Student: The target is a DUF2141 domain-containing protein from Chitinilyticum, and the sequence shown may be just one domain of it: MIRLAALGLSLGALLASVSAWACEDLKVRARPGLSVNVDHVRHGDLLTVFLSVQQFGKTPASFAGDAISITDQHGQRYYPLERRGALHGPLAPSAAAQKAELIFDLKGDSLAQTLELR
The starting binder, a minibinder of 94 residues: NLENFDYGFEGLKELSPRQLRRVRRLIRRGLDPPMSEEDAVEILRELYRPLERETGEEFTEEEIRERARAFMKLSDEEKAEMLVNLARNALPSQ

In silico complex, binder last:
């Protein structure tokens, strides 16, 4: 079973040290009532952030075009190329957390520092 | 042992010891069968209260009861995850 809240260098769950670095350093800021946990970060030509998300508010959570972003170590902001799973559209209130993926095209030497879901 | 309660609170150092004990008790109670619908309502009402204060959106008794019924249908793992996630939303904004 994969531990959702502990993204350290677990020998049983994660392989790449780069992924462990990104997960350990990636801060999440989310609107009140929205729970966001980073399950895994995949580094390649694109950055893929795997999430478990849950809306506790009364109505579906919608995310305008600039509401989801990553800020890198230089303060540069990036927006998702694609939103998959539960964040593809409005996130309905649910008793169970739901899976989502966000895909980003970071440039140059950028490293993801903060993920925001406003 | 690695109980979901302890695991879920590793990053919640901003709670006072009293608040942490209260949240931990609510989570343990929510995972301890048999649970009545009224027990679930009581637990969720307490956990939703900080969210209501932060957002200004109040939940009616009927809305909390609906969420309690959905909670009661979850697996033990899903129940633990929901309670921890909801309790984390009770933290003050930084």
């Amino acid at each position: 079973m994969i531990r959702l809240a502990a993204l350290g260098l677990s020998l049983g769950a994660l392989l790449a040290s780069v992924s462990a670095w990104a997960c350990e350093d990636l801060k999440v800021r989310a609107r009140p009532g929205l729970s966001v946990n980073v399950d895994h970060v995949r580094h390649g030509d694109l950055l893929t952030v795997f999430l478990s998300v849950q809306q506790f508010g009364k109505t579906p959570a919608s995310f305008a075009g600039d509401a989801i972003s990553i800020t890198d170590q230089h303060g540069q902001r990036y927006y998702p190329l694609e939103r998959r799973g539960a964040l593809h559209g409005p996130l309905a209130p649910s008793a169970a957390a739901q899976k989502a993926e966000l895909i980003f095209d970071l440039k140059g030497d950028s490293l993801a520092q903060t993920l925001e879901l406003r | 042992n690695l109980e979901n309660f302890d695991y879920g609170f590793e990053g919640l150092k901003e709670l006072s010891p009293r608040q942490l004990r209260r949240v931990r008790r609510l989570i343990r109670r929510g995972l301890d069968p048999p649970m009545s619908e009224e027990d679930a309502v009581e637990i969720l009402r307490e956990l939703y209260r900080p969210l209501e204060r932060e957002t200004g959106e109040e939940f009616t008794e009927e809305e909390i009861r609906e969420r309690a019924r959905a909670f009661m249908k979850l697996s033990d793992e899903e129940k633990a995850e929901m309670l921890v996630n909801l309790a984390r939303n009770a933290l003050p904004s930084q």
Where on the target does the binder sit?

Tutor: On a patch made of strand residues L34, S35, N37 and Q54 and loop residues P32, G33, F56, G57, K58, T59, P93, A95 and A96. F56 offers an aromatic surface, K58 a positive charge, and S35, N37 and Q54 polar groups. Everything here is computed: each verdict comes from a structure prediction model's score for the interface, not from a lab measurement.

Student: The first mutant is N85S. N85 sits on the binder's helix 5, hydrogen-bonds to the target's S35, N37 and Q54, and packs against S35 and F56. What happens?

Tutor: Predicted affinity decreases sharply, so the starting design remains the best design so far. S85 keeps only its contact with F56, and the pose shifts. Serine is shorter than asparagine and lacks its amide, which probably explains the lost hydrogen bonds.

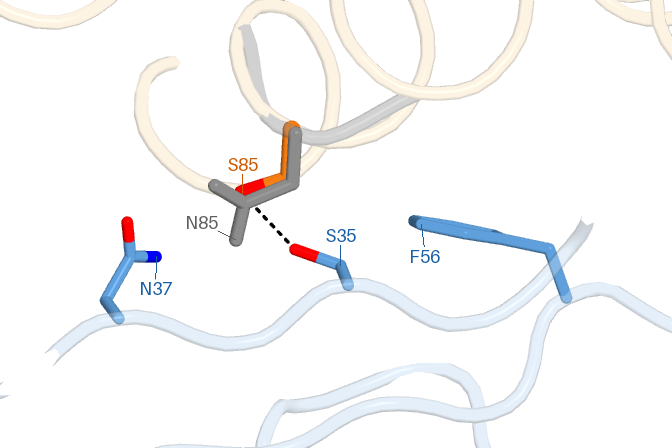
N85S on the binder, with the old residue in gray, the new one in orange and the target's S35, N37 and F56 in blue. Only one of the repeated predictions is pictured each time, with dashes for its possible hydrogen bonds; the text goes by what most predictions agree on, which may be fewer bonds.

Student: Next is Y48Q. Y48, on helix 3, lies against the target's F56. How does glutamine do there?

Tutor: It is expected to be a weaker binder, and the mutation is dropped. Q48 has no lasting contact with the target. The pose also moves: the binder's R67 now packs on F56 but loses its bond to the backbone of G57, and N85 loses its bond to S35. Glutamine has no aromatic ring to offer F56, a likely reason for the drop.

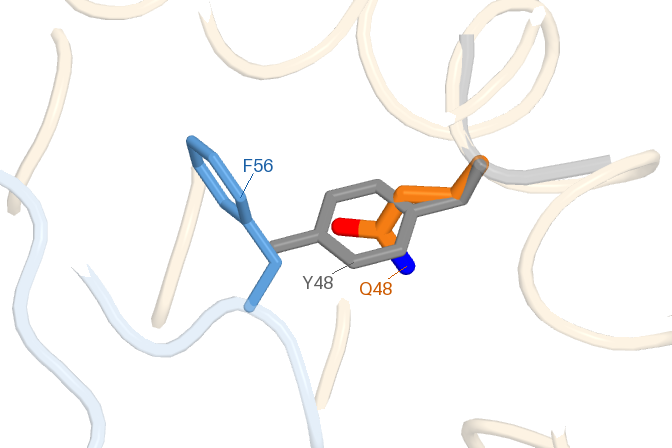
Y48Q on the binder, beside the target's F56.

Student: Then L2F, in the loop at the start of the chain. L2 has no steady contact with the target. Does phenylalanine change anything?

Tutor: The mutation is predicted to be harmless, neither gaining nor losing ground, so L2 stays. F2 doesn't reach the target either, which fits the flat result.

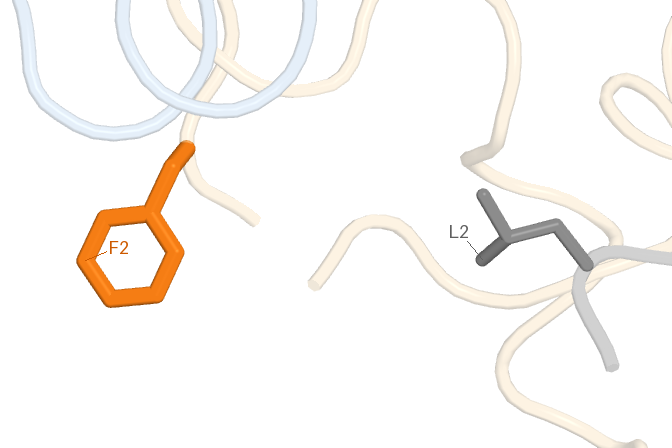
L2F on the binder, with no target residue close enough to be drawn.

Student: Now E54S, on helix 3. E54 packs against the target's P32. What does serine do?

Tutor: Predicted affinity increases, and E54S is carried forward into the best design so far. The contacts don't readily show why: S54 only grazes P32, and as the pose shifts, Y48 loses its packing on F56, L51 its packing on G33 and M82 its packing on A95. One possible reason is that an uncharged side chain suits nonpolar P32 better than a charged one.

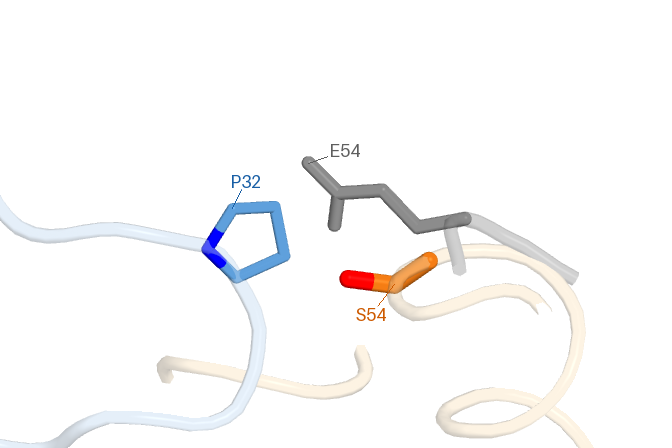
E54S on the binder, next to the target's P32.

Student: The next mutant combines E58K, R67Y and R88E. E58, in a loop, makes a backbone hydrogen bond to the target's K58. R67, on helix 4, uses its side chain to bond to the backbone of F56 and G57. R88, on helix 5, bonds to N37. What is the result?

Tutor: It is predicted to bind more weakly than the best design so far, so all three are dropped. The binder's K58 keeps the backbone bond, but Y67 has only a slight contact with the target's K58, and E88 has no steady contact at all. Losing the hydrogen bonds of both arginines may be the cause, though this mutant can't divide the blame.

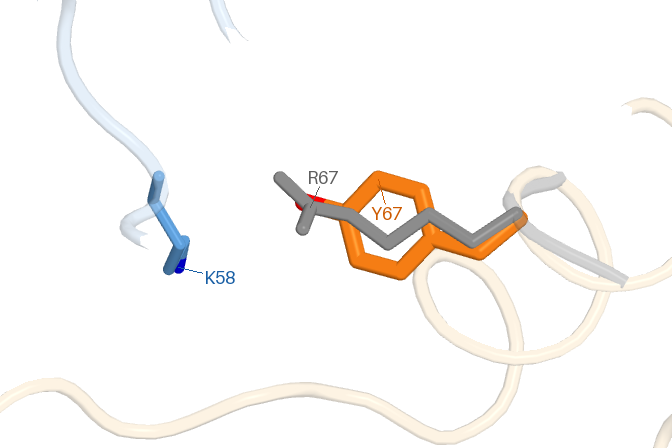
R67Y on the binder, near the target's K58.

Student: Another triple: T55L, F59S and N85Y. T55, on helix 3, packs on the target's P32. F59, in a loop, packs on G57 and K58. N85 packs on S35 and F56 and bonds to N37. How does it fare?

Tutor: Predicted affinity falls steeply, and none of the three is kept. The model no longer settles on a trustworthy placement for the binder, so there are no new contacts to interpret. Serine does give up the bulk of F59, and tyrosine lacks the amide of N85, but which change matters most stays open.

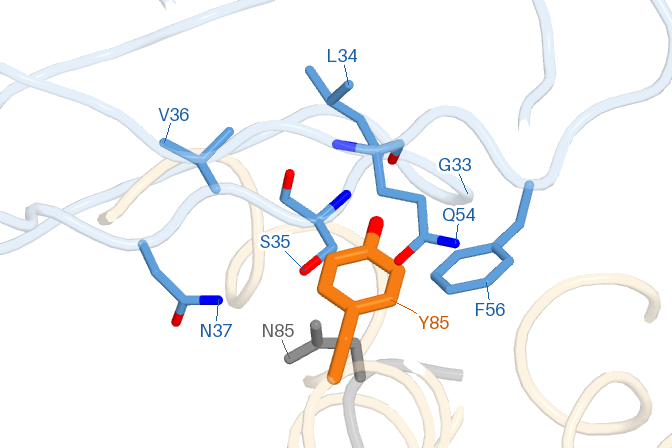
N85Y on the binder, laid onto the earlier design's pose, near the target's S35, N37 and F56.

Student: Next come L51Q, S54P and E63D together. L51, on helix 3, packs on the target's F56, S54 lightly touches P32, and E63, on helix 4, forms a salt bridge with K58. What do the predictions say?

Tutor: The combination is predicted to be severely harmful, and the best design so far stands. Again no reliable pose emerges. Proline tends to disrupt a helix, and S54 is in one, so S54P is a plausible culprit. L51Q and E63D can't be cleared, though, because the three are only seen together.

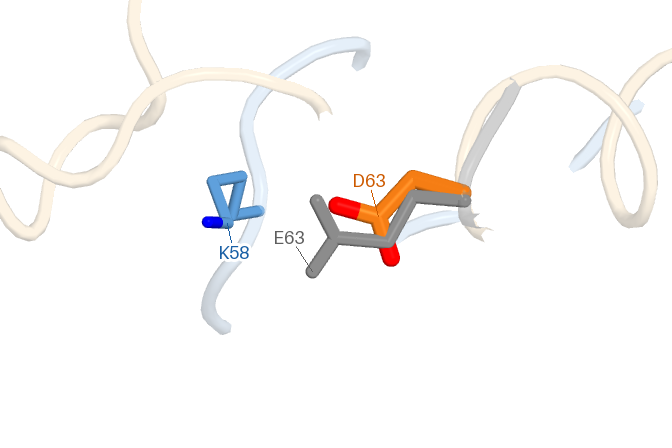
E63D on the binder, laid onto the earlier design's pose, near the target's K58.

Student: Then P34G, M82Y and R88L. P34, in a loop, has no steady contact. M82, on helix 5, packs on the target's F56, and R88 bonds to N37. Where does that lead?

Tutor: This mutant is expected to be a stronger binder, and all three mutations join E54S in the best design so far. Y82 packs on both F56 and A95, while L88 gives up the bond to N37 and G34 still touches nothing. The wider contact of tyrosine's aromatic ring is a likely contributor, but the three aren't tested apart.

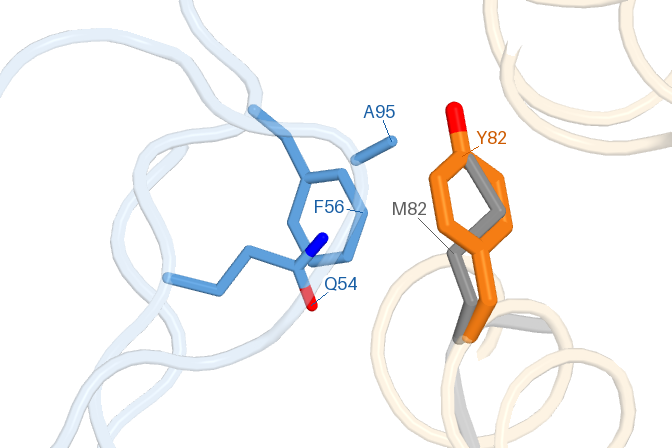
M82Y on the binder, beside the target's Q54, F56 and A95.

Student: What about G11Q, on helix 1? G11 makes no steady contact with the target.

Tutor: Predicted affinity stays level, so G11 is retained. Q11 does form a hydrogen bond to the target's N37, yet the score doesn't move. Perhaps the bond adds little because the binder's N85 already holds N37.

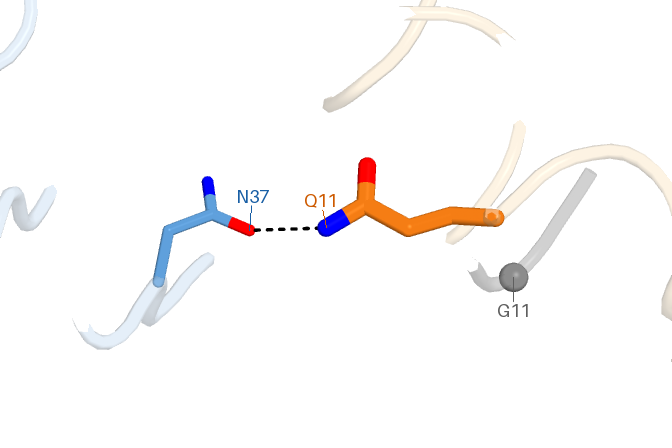
G11Q on the binder, reaching toward the target's N37.

Student: Now E63K on its own. E63 is the residue in the salt bridge with the target's K58.

Tutor: It is predicted to bind far more weakly, and E63 stays. The model loses confidence in where the binder sits. The likely reason is charge: a lysine facing the target's lysine swaps attraction for repulsion.

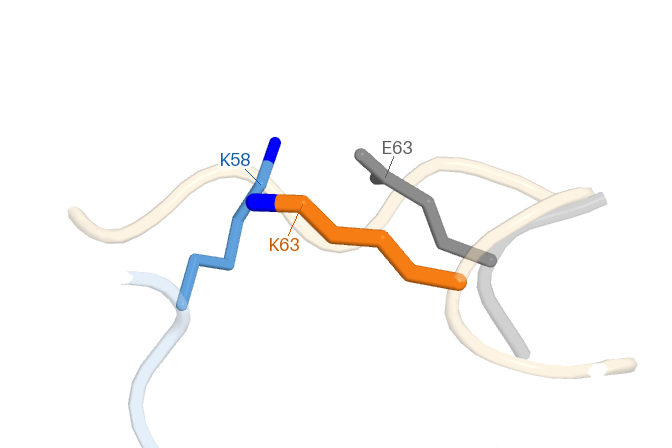
E63K on the binder, near the target's K58.

Student: Next, L88K. In the best design so far, L88 has no steady contact with the target. What does lysine bring?

Tutor: No real change in predicted affinity, so L88 remains. K88 forms a hydrogen bond to the target's N37, but as with Q11, an extra bond there earns nothing visible.

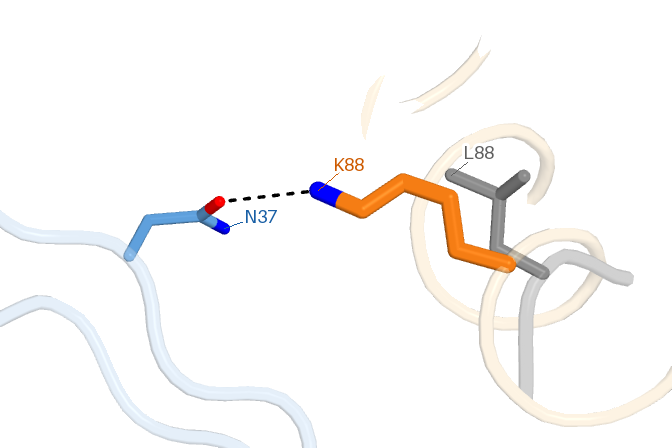
L88K on the binder, near the target's N37.

Student: E46G is on helix 3, where E46 has no steady contact with the target. Does removing the side chain matter?

Tutor: The mutation is predicted to be harmless, and E46 is kept. G46 touches nothing either. The pose shifts a little and N85 gains a bond to S35, without a clear benefit.

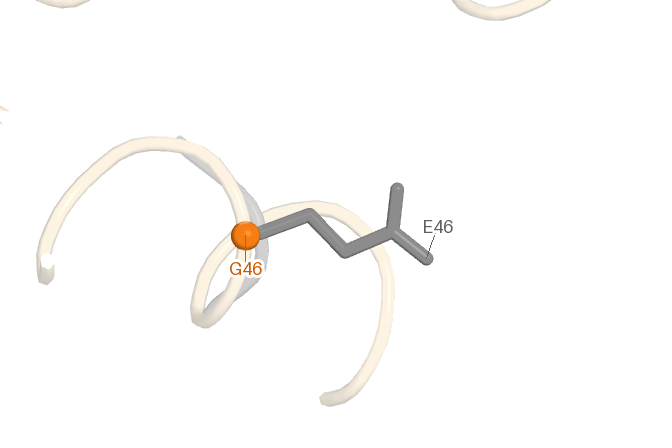
E46G on the binder, with no target residue close enough to be drawn.

Student: Then R67H alone. R67's side chain bonds to the backbone of the target's F56 and G57.

Tutor: Predicted affinity drops heavily, and R67 stays. H67 has no steady contact with the target. Histidine is shorter than arginine, so it probably can't replace those bonds.

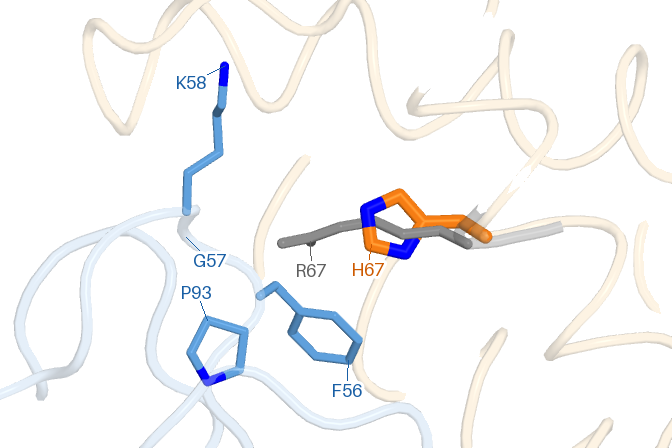
R67H on the binder, near the target's F56, G57, K58 and P93.

Student: Another triple: Y48W, L86N and N89Q. Y48 and L86 both pack on the target's F56. N89, on helix 5 like L86, bonds to the backbone of G33 and L34 and packs on G33.

Tutor: It is expected to be a much weaker binder, and all three are dropped. W48 only skims F56, N86 still packs on it, and Q89 keeps its bond to G33 but loses the one to L34, even as it spreads onto S35 and F56. The poorer fit of the bulkier tryptophan may contribute, but the mutant doesn't isolate it.

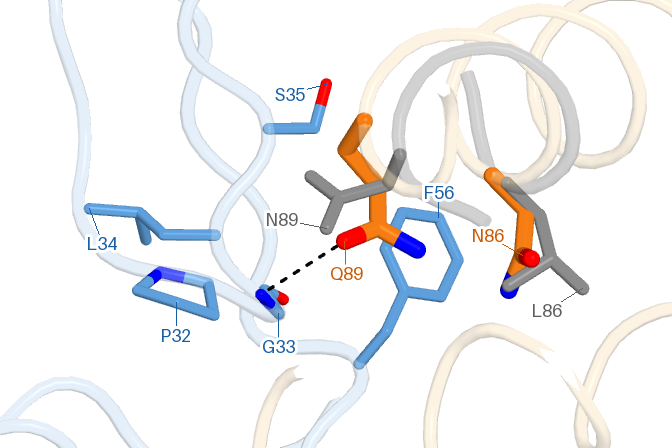
N89Q and L86N on the binder, near the target's G33, L34, S35 and F56.

Student: Back to position 54 with S54Q. S54 only brushes the target's P32.

Tutor: Predicted affinity is essentially unchanged, so S54 stays. Q54 on the binder makes the same light contact, though the pose shifts. Glutamine is longer than serine but also uncharged, which may be why the two score alike.

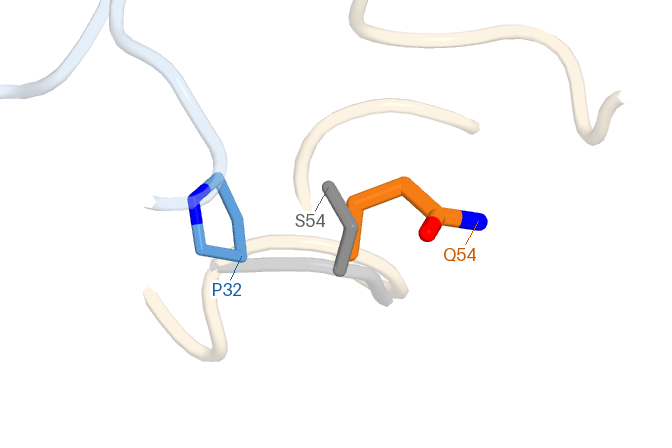
S54Q on the binder, next to the target's P32.

Student: And S54N, at the same light contact with P32?

Tutor: Also predicted to be harmless, with no gain to carry forward. N54 grazes P32 just as serine does, and it too is uncharged.

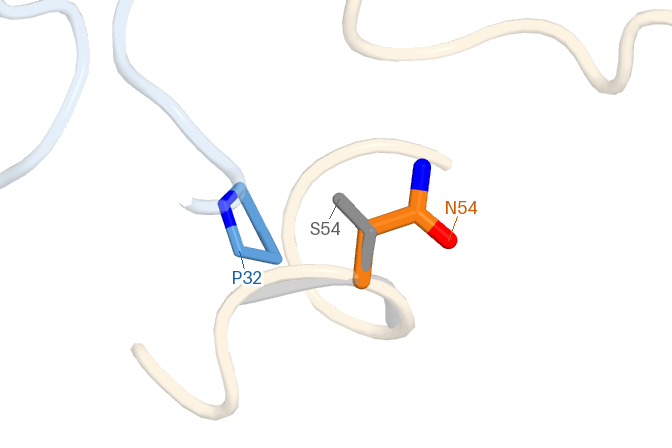
S54N on the binder, next to the target's P32.

Student: Last, E58L. E58's backbone bonds to the target's K58. Does the side chain matter?

Tutor: Apparently not: predicted affinity holds steady, and E58 stays. L58 keeps the same bond, as expected when the backbone rather than the side chain makes it.

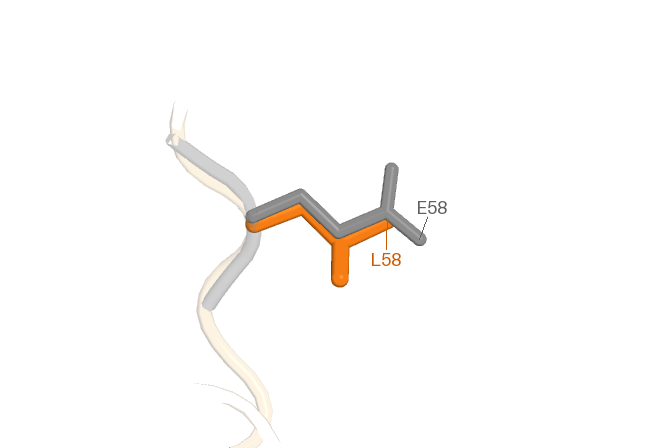
E58L on the binder, with no target residue close enough to be drawn.

Student: So which design finishes as the best?

Tutor: The one carrying E54S, P34G, M82Y and R88L, which is predicted to bind more tightly than the start. Its sequence: NLENFDYGFEGLKELSPRQLRRVRRLIRRGLDPGMSEEDAVEILRELYRPLERSTGEEFTEEEIRERARAFMKLSDEEKAEYLVNLALNALPSQ

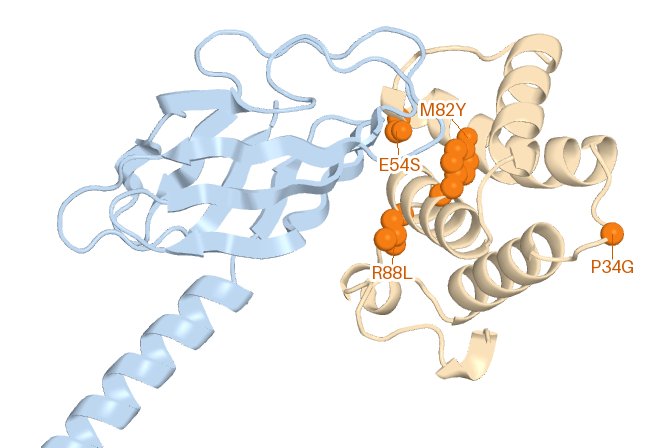
The whole final complex, with the target in pale blue, the binder in pale orange and the side chains that differ from the start as orange spheres.

Student: What does this target want from a binder?

Tutor: The predictions favor an acid at 63 to pair with the target's K58; lysine there is heavily penalized, and aspartate is seen only within a failing combination. They favor arginine at 67, bonding to the backbone of F56 and G57, and asparagine at 85 for the polar strand residues.

Around F56, they favor an aromatic at 48, with tyrosine the safe choice, since glutamine loses ground and tryptophan appears only in a losing group. Tyrosine at 82 looks good, though it arrives with two other changes. L51, T55, F59, L86 and N89 also line the interface, but they change only in losing groups, so keeping them is caution rather than proof.

At 54, near P32, small or medium uncharged polar residues do well: serine beats glutamate, and asparagine and glutamine match serine. Proline there is best avoided, with the doubt that it's tested only in company. Positions 2, 11 and 46 tolerate the changes tried, as does 58 with leucine. At 88, leucine and lysine score alike, so an extra bond to N37 seems to add little.